Mutating a minibinder against Enterococcus flavodoxin

The target is flavodoxin from Enterococcus: MPLNDTQYGRGAASDGADTNEEEATRILTADSKSIIIYFSRSGNTENLARMIHNENQADVLELAVENPYPADYEEAVERANEERENQDYPEISTEIPDFGQYDRIYLGYQTWSMTLSHPITSFLMDHGEEFNGKTIYPFSTNAGYGEGDTLERIGELAPGATIAESFEIQDEDLLANQDQVIAWVADSES

The starting minibinder is: DEEEKEEIVEELRKILKSMGTGFKNVSDETLERMYDAIASDDINIDDYTEEDFEELLRAFFHVQ

The predicted pose of the binder on its target:
């Protein structure tokens, strides 16, 4: 899958998938033991998911939300703040497959306010029990303040899963540091 | 450090209220989590100005 130039920092544009203007990625095969499940707003997490897919050929499921986020950055921030403060997370519109085929779940998100981005929070609230007995490989992009409480939240929302070593990186560092992603995927597949 | 945490959270709230519309309804619990994350990452805030804290708040609430 090709990697795209992306915007980063405050005011970064939507890549169109979070606004439902572009089709969400869906690559499901009969024999893969690994799946990449992710949400992306600015395309940075999508590039990271594509790097993982290019290395291990895992299946890919990009999540979409029923009520799309506004394209305007400040309106998206305002909605995200309201969602977090009210604990009212967005409904997922993506058709969820049977996860029984997979042993490894690469789970991709952003840190929003040092916690899980809200589409992934909602997804795990609805489907986290479907990962019982599986290994989750968390991967995330952030604005420079690290992972926050994201691993704790994943463990709470998918309590039957094993949480493996995570990969996290700042948006602007991702394209220059693809070798770190490749190394992490190689370790996770061994 | 509980007294220091309360003081920093109060200062963050004052700055947050000046930052505009998207930041109106942020709870003390959220600001406490922000403080805890700063402490966990060993970020030295002793020399932070109000502008440094505003930048930190804007980065914290960034939607990627």
């Amino acid at each position: 899958m090709p990697l795209n130039d992306t915007q980063y920092g405050r005011g970064a544009a939507s890549d169109g998938a979070d606004t439902n203007e572009e089709e969400a990625t869906r690559i499901l095969t009969a024999d893969s033991k690994s799946i990449i499940i992710y949400f992306s707003r600015s395309g940075n997490t999508e590039n990271l998911a594509r790097m993982i897919h290019n290395e291990n050929q895992a299946d890919v499921l990009e999540l979409a939300v029923e009520n799309p986020y506004p394209a305007d950055y400040e309106e998206a921030v305002e909605r995200a703040n309201e969602e977090r403060e009210n604990q009212d997370y967005p409904e997922i519109s993506t058709e969820i497959p049977d996860f029984g085929q997979y042993d490894r779940i690469y789970l991709g998100y952003q840190t929003w306010s040092m916690t899980l981005s809200h589409p992934i929070t909602s997804f795990l609230m609805d489907h986290g029990e479907e990962f019982n007995g599986k290994t989750i490989y968390p991967f995330s992009t952030n604005a420079g303040y690290g992972e926050g409480d994201t691993l704790e939240r994943i463990g709470e929302l998918a309590p039957g899963a094993t949480i493996a070593e995570s990969f996290e990186i700042q948006d602007e560092d991702l394209l220059a540091n693809q070798d770190q992603v490749i190394a992490w995927v190689a370790d996770s597949e061994s | 450090d509980e007294e220091e945490k309360e003081e920093i959270v109060e200062e963050l709230r004052k700055i947050l209220k000046s930052m505009g519309t998207g930041f109106k309804n942020v709870s003390d619990e959220t600001l406490e989590r922000m403080y805890d994350a700063i402490a966990s990452d060993d970020i030295n805030i002793d020399d932070y100005t109000e502008e440094d804290f505003e930048e930190l708040l804007r980065a914290f609430f960034h939607v990627q």

Every structure and outcome here is a computed prediction, with nothing measured in an assay.

Step 1. The starting design, our first parent sequence, receives A37M/V63K. In binder helix 2, A37 rests on target M114, while V63, in the tail, contacts target V77 and W112 and hydrogen-bonds through its backbone to target R41. The predicted interaction suffers badly, and both mutations are dropped. The binder can no longer be placed reliably. Crowding or a charge in a hydrophobic site could be responsible, but neither mutation can be singled out.

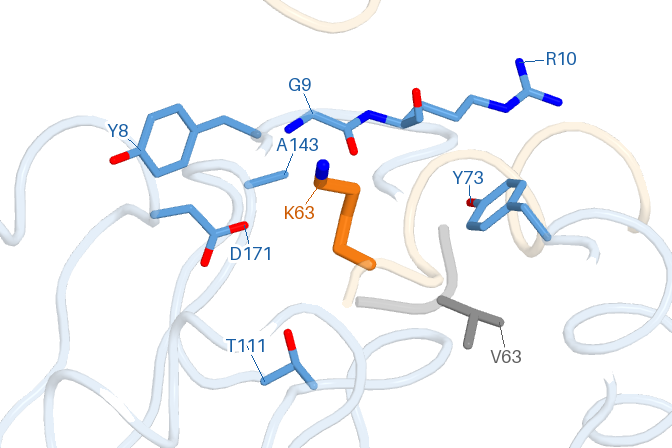
V63K near target Y73, T111 and A143, with the old side chain gray, the new one orange and target residues blue. Throughout, dashed lines are the polar contacts of just the one model drawn; the text counts only contacts that most of the models share.

Step 2. V26T changes a binder loop valine that only grazes target N81 and E85. Predicted binding strength seems level with the parent sequence, so valine stays. Threonine hydrogen-bonds to target N81, and binder R33, F61 and V63 pick up contacts too. The new bonds may only repay the cost of taking polar groups out of water.

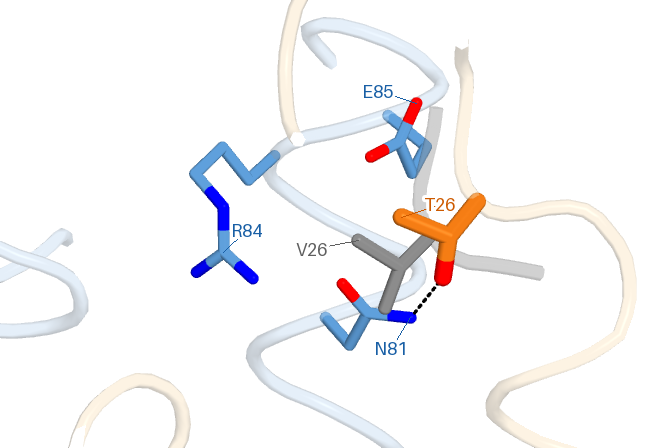
V26T beside target N81, R84 and E85.

Step 3. Q64N shortens the binder's last residue, which touches target D171 and hydrogen-bonds through its backbone to target W112. Once it is made, the modelled interaction is strengthened, and this variant becomes the parent sequence. N64 gives up the W112 bond but lies against target Q110 and D171, hydrogen-bonding to D171 and the backbone of target T141. The shorter side chain probably positions its amide better for these partners.

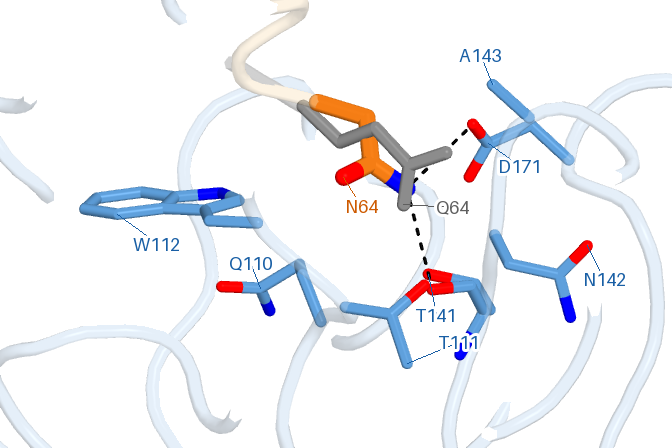
Q64N among target Q110, W112, T141 and D171.

Step 4. H62K/N64A changes two tail residues. H62 contacts target G9, R10 and Y73 and hydrogen-bonds to that tyrosine, while N64 bonds to target T141 and D171. The binder is now predicted to bind far less readily, and the pair is discarded. No dependable arrangement of the complex emerges. Alanine cannot make the amide's hydrogen bonds and lysine brings positive charge near target R10, so either or both could contribute.

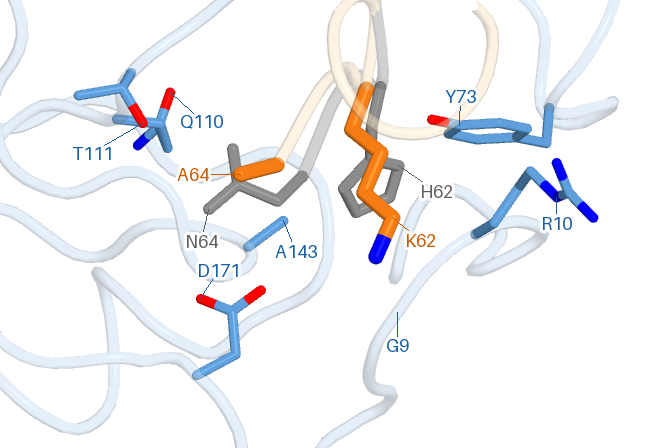
H62K/N64A with target R10, Y73, Q110 and D171.

Step 5. D41R reverses a charge in binder helix 2, where aspartate has only faint contact with target M114 and Y145. The modelled interface binds about the same, so D41 remains. Arginine reaches target Y145, leaning on it and hydrogen-bonding to its backbone. Immobilizing such a flexible side chain may cancel what those contacts offer.

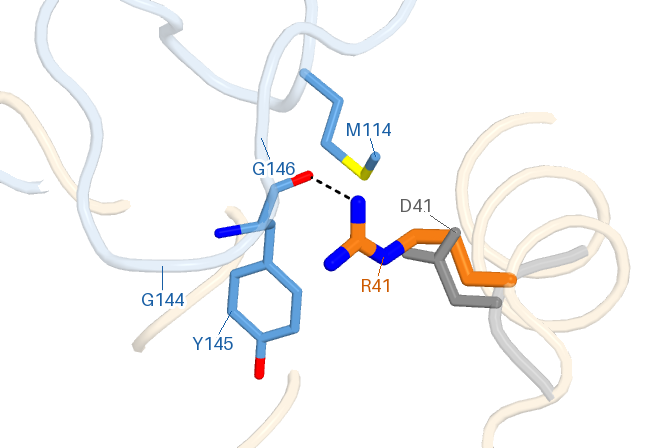
D41R near target M114 and Y145.

Step 6. H62D/N64Q replaces the histidine bonded to target Y73 and the asparagine bonded to target T141 and D171. Predicted affinity shows no real departure from the parent sequence, which is retained. D62 keeps the Y73 bond and touches target R10, while Q64 bonds to target G9 and W112. Since glutamine did less well than asparagine in step 3, aspartate may be compensating through its charge near R10, though it is not tested alone.

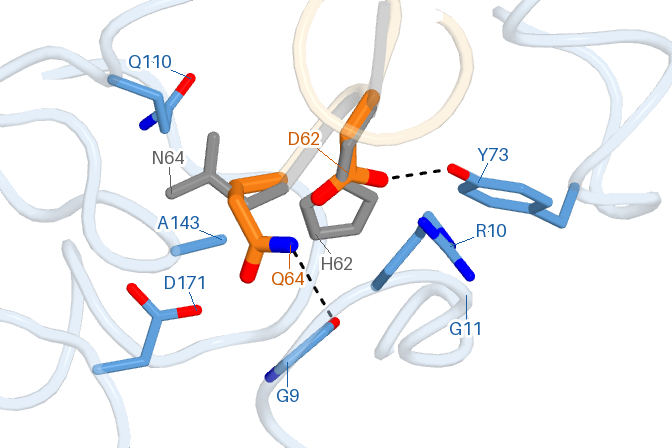
H62D/N64Q with target G9, R10, Y73 and Q110.

Step 7. S27T/H62K alters a binder loop serine, whose backbone and side chain both hydrogen-bond to target E85, along with the histidine beside target R10 and Y73. The computed interaction suffers, and neither mutation is kept. T27 preserves both E85 bonds, whereas K62 touches target R10 and A143 and loses the Y73 bond. That makes lysine the likelier culprit, although the pairing leaves room for doubt.

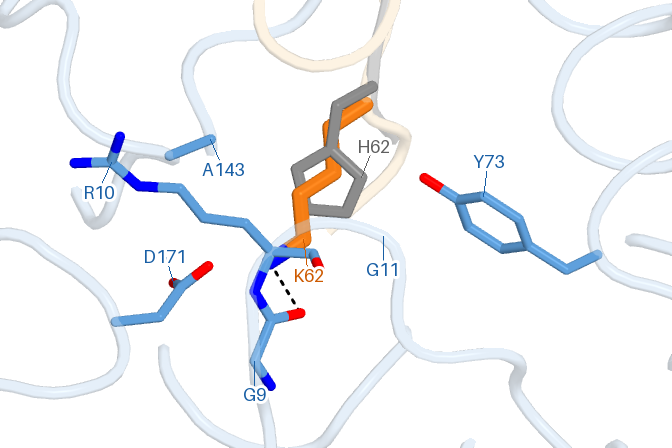
H62K near target R10, Y73 and A143.

Step 8. H62F exchanges the polar ring that contacts target G9, R10 and Y73 for a nonpolar one. Predicted binding strength seems lower than for the parent sequence, so histidine stays. Phenylalanine touches all three residues, plus target A143, but cannot hydrogen-bond to Y73 with its side chain. New backbone bonds from binder V63 and N64 do not make up the difference, suggesting that position 62 needs its own bond to the tyrosine.

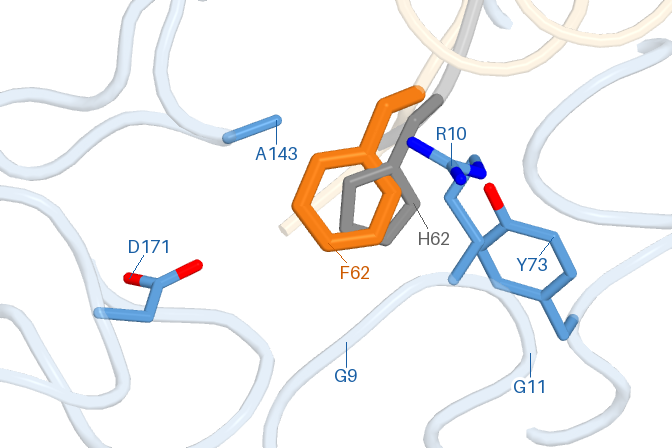
H62F beside target G9, R10, Y73 and A143.

Step 9. E55R flips the charge of a glutamate in binder helix 3 that forms a salt bridge with target R10. With this mutation, the predicted interaction is undermined, and E55 is retained. R55 finds no lasting contact with the target. The lost salt bridge is the simplest explanation, perhaps compounded by repulsion between the two arginines.

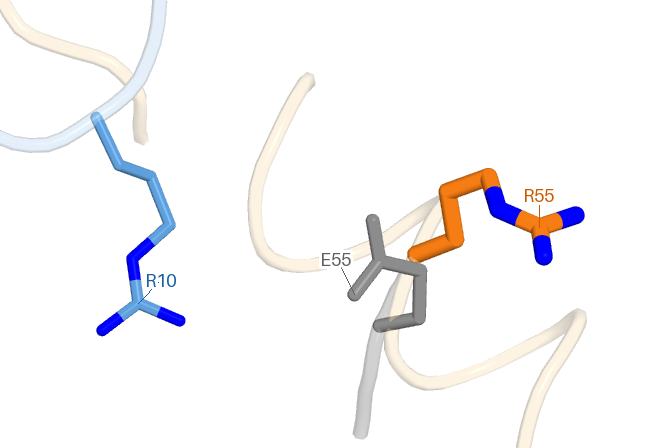
E55R and target R10.

Step 10. E55Q/F61W neutralizes the same partner of target R10 and enlarges a helix 3 ring that lay against target R84 in the starting design. The binder is now expected to bind much less readily, and the parent sequence stands. The complex is too uncertain for its contacts to be read. Glutamine cannot form a salt bridge and tryptophan may be too bulky, but their effects cannot be separated.

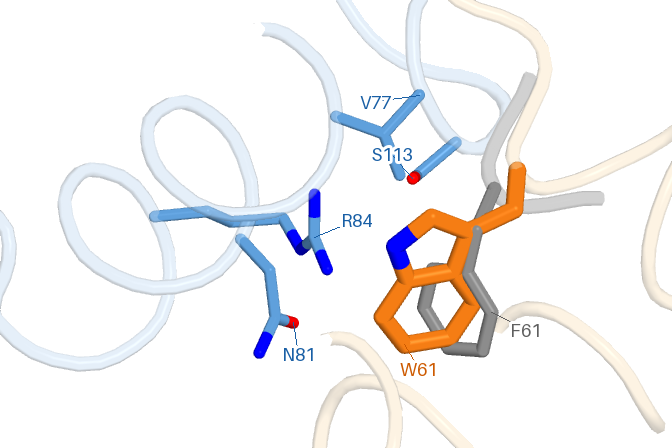
F61W near target V77, N81, R84 and S113.

Step 11. E55L/N64D puts leucine in place of the glutamate paired with target R10, and an acid in place of the amide bonded to target T141 and D171. The modelled interface binds worse, so both are dropped. L55 makes no persistent target contact. D64 hydrogen-bonds to target T141 and W112 but sets its negative charge beside D171. Lost attraction and added repulsion plausibly both play a part.

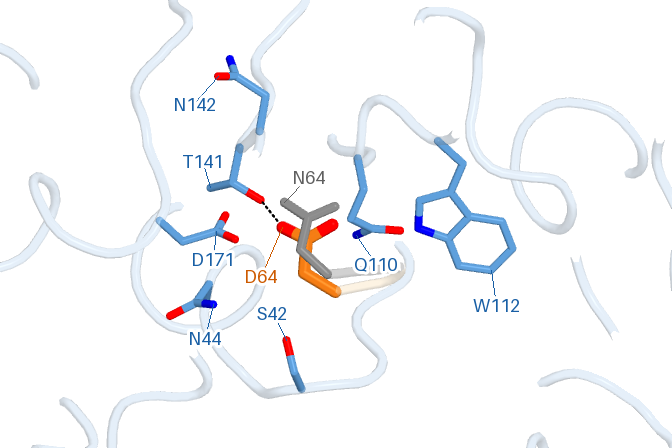
N64D among target Q110, W112, T141 and D171.

Step 12. T21K/I38F changes a binder loop threonine that brushes target E78 and a helix 2 isoleucine with no consistent target contact. Predicted affinity improves, and both mutations join the parent sequence. K21 now lies along target E78, and F38 meets target Y145. Lysine should suit an acidic neighbor, although no salt bridge appears, and phenylalanine offers the tyrosine a broad aromatic surface. Either or both may supply the gain.

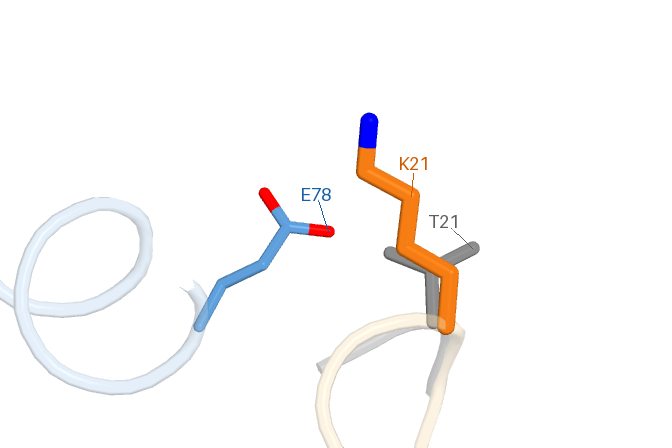
T21K beside target E78.

Step 13. F23Y/N25S changes two binder loop residues: F23 rests on target V77, and N25 skims target E85. The predicted interaction benefits, and the pair is carried forward. Y23 keeps the V77 contact, while S25 only grazes target N81, E82 and E85. Elsewhere, binder V26 settles against target N81, and binder I43 and L56 against target Y145. The mutated residues' own contacts do not explain the gain, which may come from a subtle reseating of the binder.

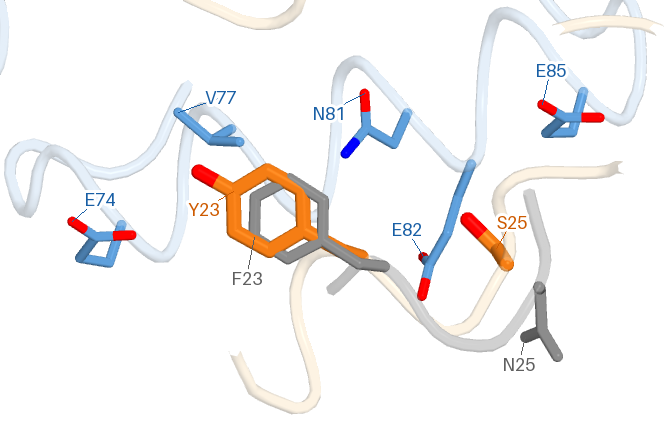
F23Y/N25S with target V77, N81, E82 and E85.

Step 14. V26T is tried again, now in a parent sequence whose valine sits against target N81. Computed binding strength seems lower, so valine is kept. Threonine hydrogen-bonds to N81 as in step 2, and binder F61 touches it too, but binder I43 and L56 lose contact with target Y145. A once neutral mutation may have become costly because there is now more packing to disturb.

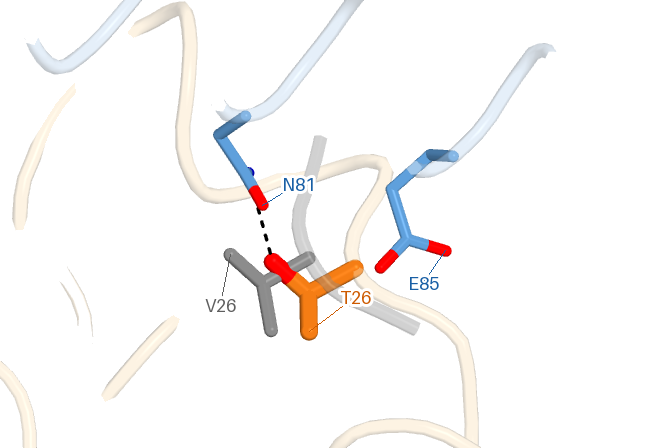
V26T near target N81 and E85.

Step 15. A59K/F60Y alters neighbors in binder helix 3. A59 touches target Y145, while F60 lies on target S113 and M114 and makes a backbone-to-backbone hydrogen bond with S113. Once both are made, the modelled interaction is severely undermined, and they are discarded. K59 still touches Y145, and Y60 keeps its packing while bonding through its side chain to the S113 backbone. However, binder V26 loses target N81, and binder R33 loses its bond to target S113. The larger residues may shift the binder.

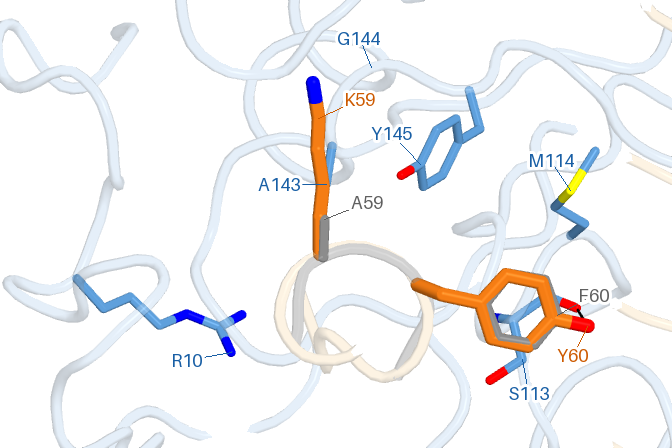
A59K/F60Y with target R10, S113, M114 and Y145.

Step 16. A59I/F60Y revisits the alanine on target Y145 and the phenylalanine on target S113 and M114. The binder is predicted to bind less readily, so the parent sequence is unchanged. Both positions keep their contacts and Y60 adds a bond to the S113 backbone, so the contacts do not explain the decline. It is milder than in step 15, implying that alongside Y60, isoleucine is tolerated better than lysine, perhaps because target R10 is nearby.

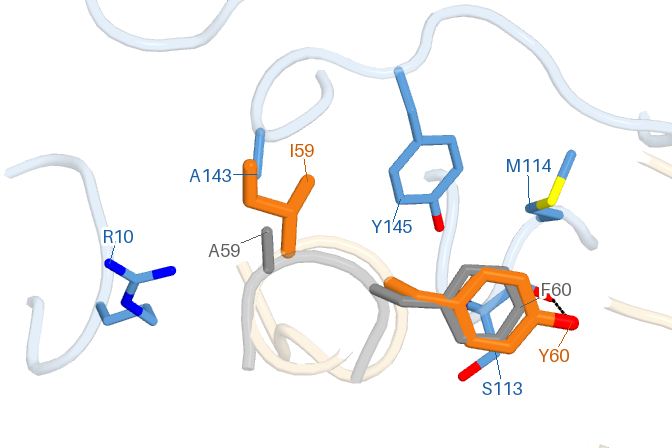
A59I/F60Y with target R10, S113, M114 and Y145.

Step 17. S25Y places a large ring at a binder loop position in light contact with target N81, E82 and E85. The computed interface binds worse, and serine stays. Y25 lies against target E82 and hydrogen-bonds to it, but binder V26 loses contact with target N81, and binder V63 with target A76. Making room for the ring probably costs more than the new bond returns.

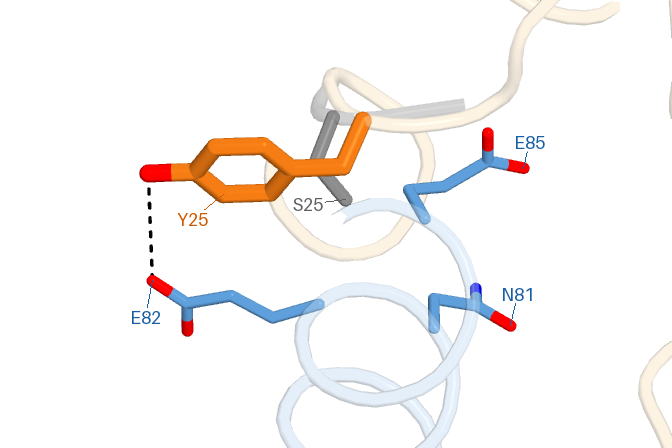
S25Y beside target N81, E82 and E85.

Step 18. R58H/F61Q changes two residues in binder helix 3: R58 leans on target R10, and F61 lightly touches target V77, N81, R84 and S113. Predicted affinity declines steeply from the parent sequence, and neither mutation is kept. H58 retains R10 and bonds to target Y145, while Q61 makes only slight contact. Binder E29 gains a salt bridge with target R84, but binder G22, Y23 and V26 lose their hold on target N81 and V77. F61 may help support that loop, though this pair cannot establish it.

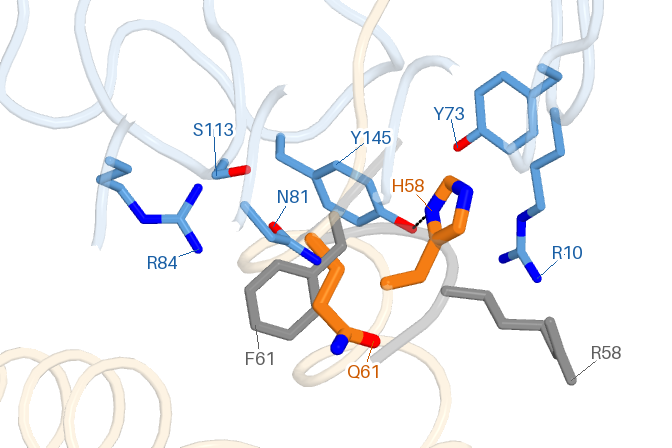
R58H/F61Q with target R10, N81, R84, S113 and Y145.

The best design carries T21K/F23Y/N25S/I38F/Q64N. Its interface is modelled with confidence, and it is predicted to bind far better than the starting design.

Its sequence is: DEEEKEEIVEELRKILKSMGKGYKSVSDETLERMYDAFASDDINIDDYTEEDFEELLRAFFHVN

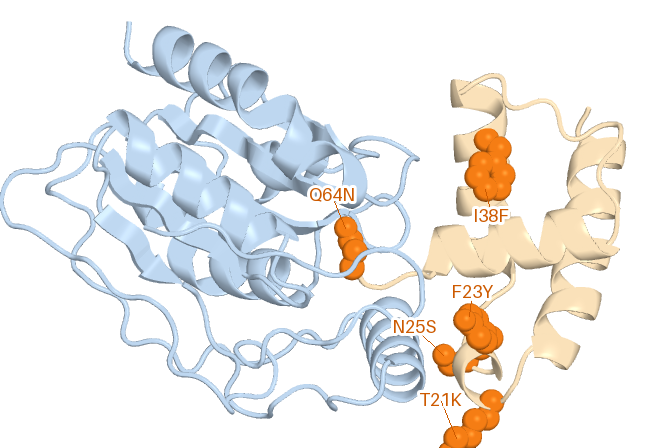
The whole final complex, with the target pale blue, the binder pale orange and side chains that differ from the start as orange spheres.

What does this flavodoxin want from a binder? In the binder's tail, the predictions favor well-placed polar groups around a hydrophobic V63, which meets target Y73, A76, V77 and W112. Position 64 does best as asparagine, bonded to target T141 and D171, the only gain traced to a single mutation. Position 62 appears to need a hydrogen bond to target Y73, from histidine or possibly aspartate.

Along the helices, they favor an acid at binder position 55 facing target R10, and the original A59 and F60 against target Y145, S113 and M114. Hydrophobic binder residues F38, I43 and L56 also gather around target Y145. In the binder's loop, the favored combination places K21 by target E78, Y23 on target V77, G22 and V26 at target N81, and a small serine at 25. The hydroxyls of binder S27 and nearby T30 hold target E85.

The predictions argue against positive charge at binder position 55, a nonpolar ring at 62 and a bulky ring at 25. With less certainty, because the mutations came in pairs, they also disfavor lysine at 59, 62 or 63, an acid at 64 and replacing F61. An extra hydrogen bond is not enough on its own: the favored designs also preserve the packing around it.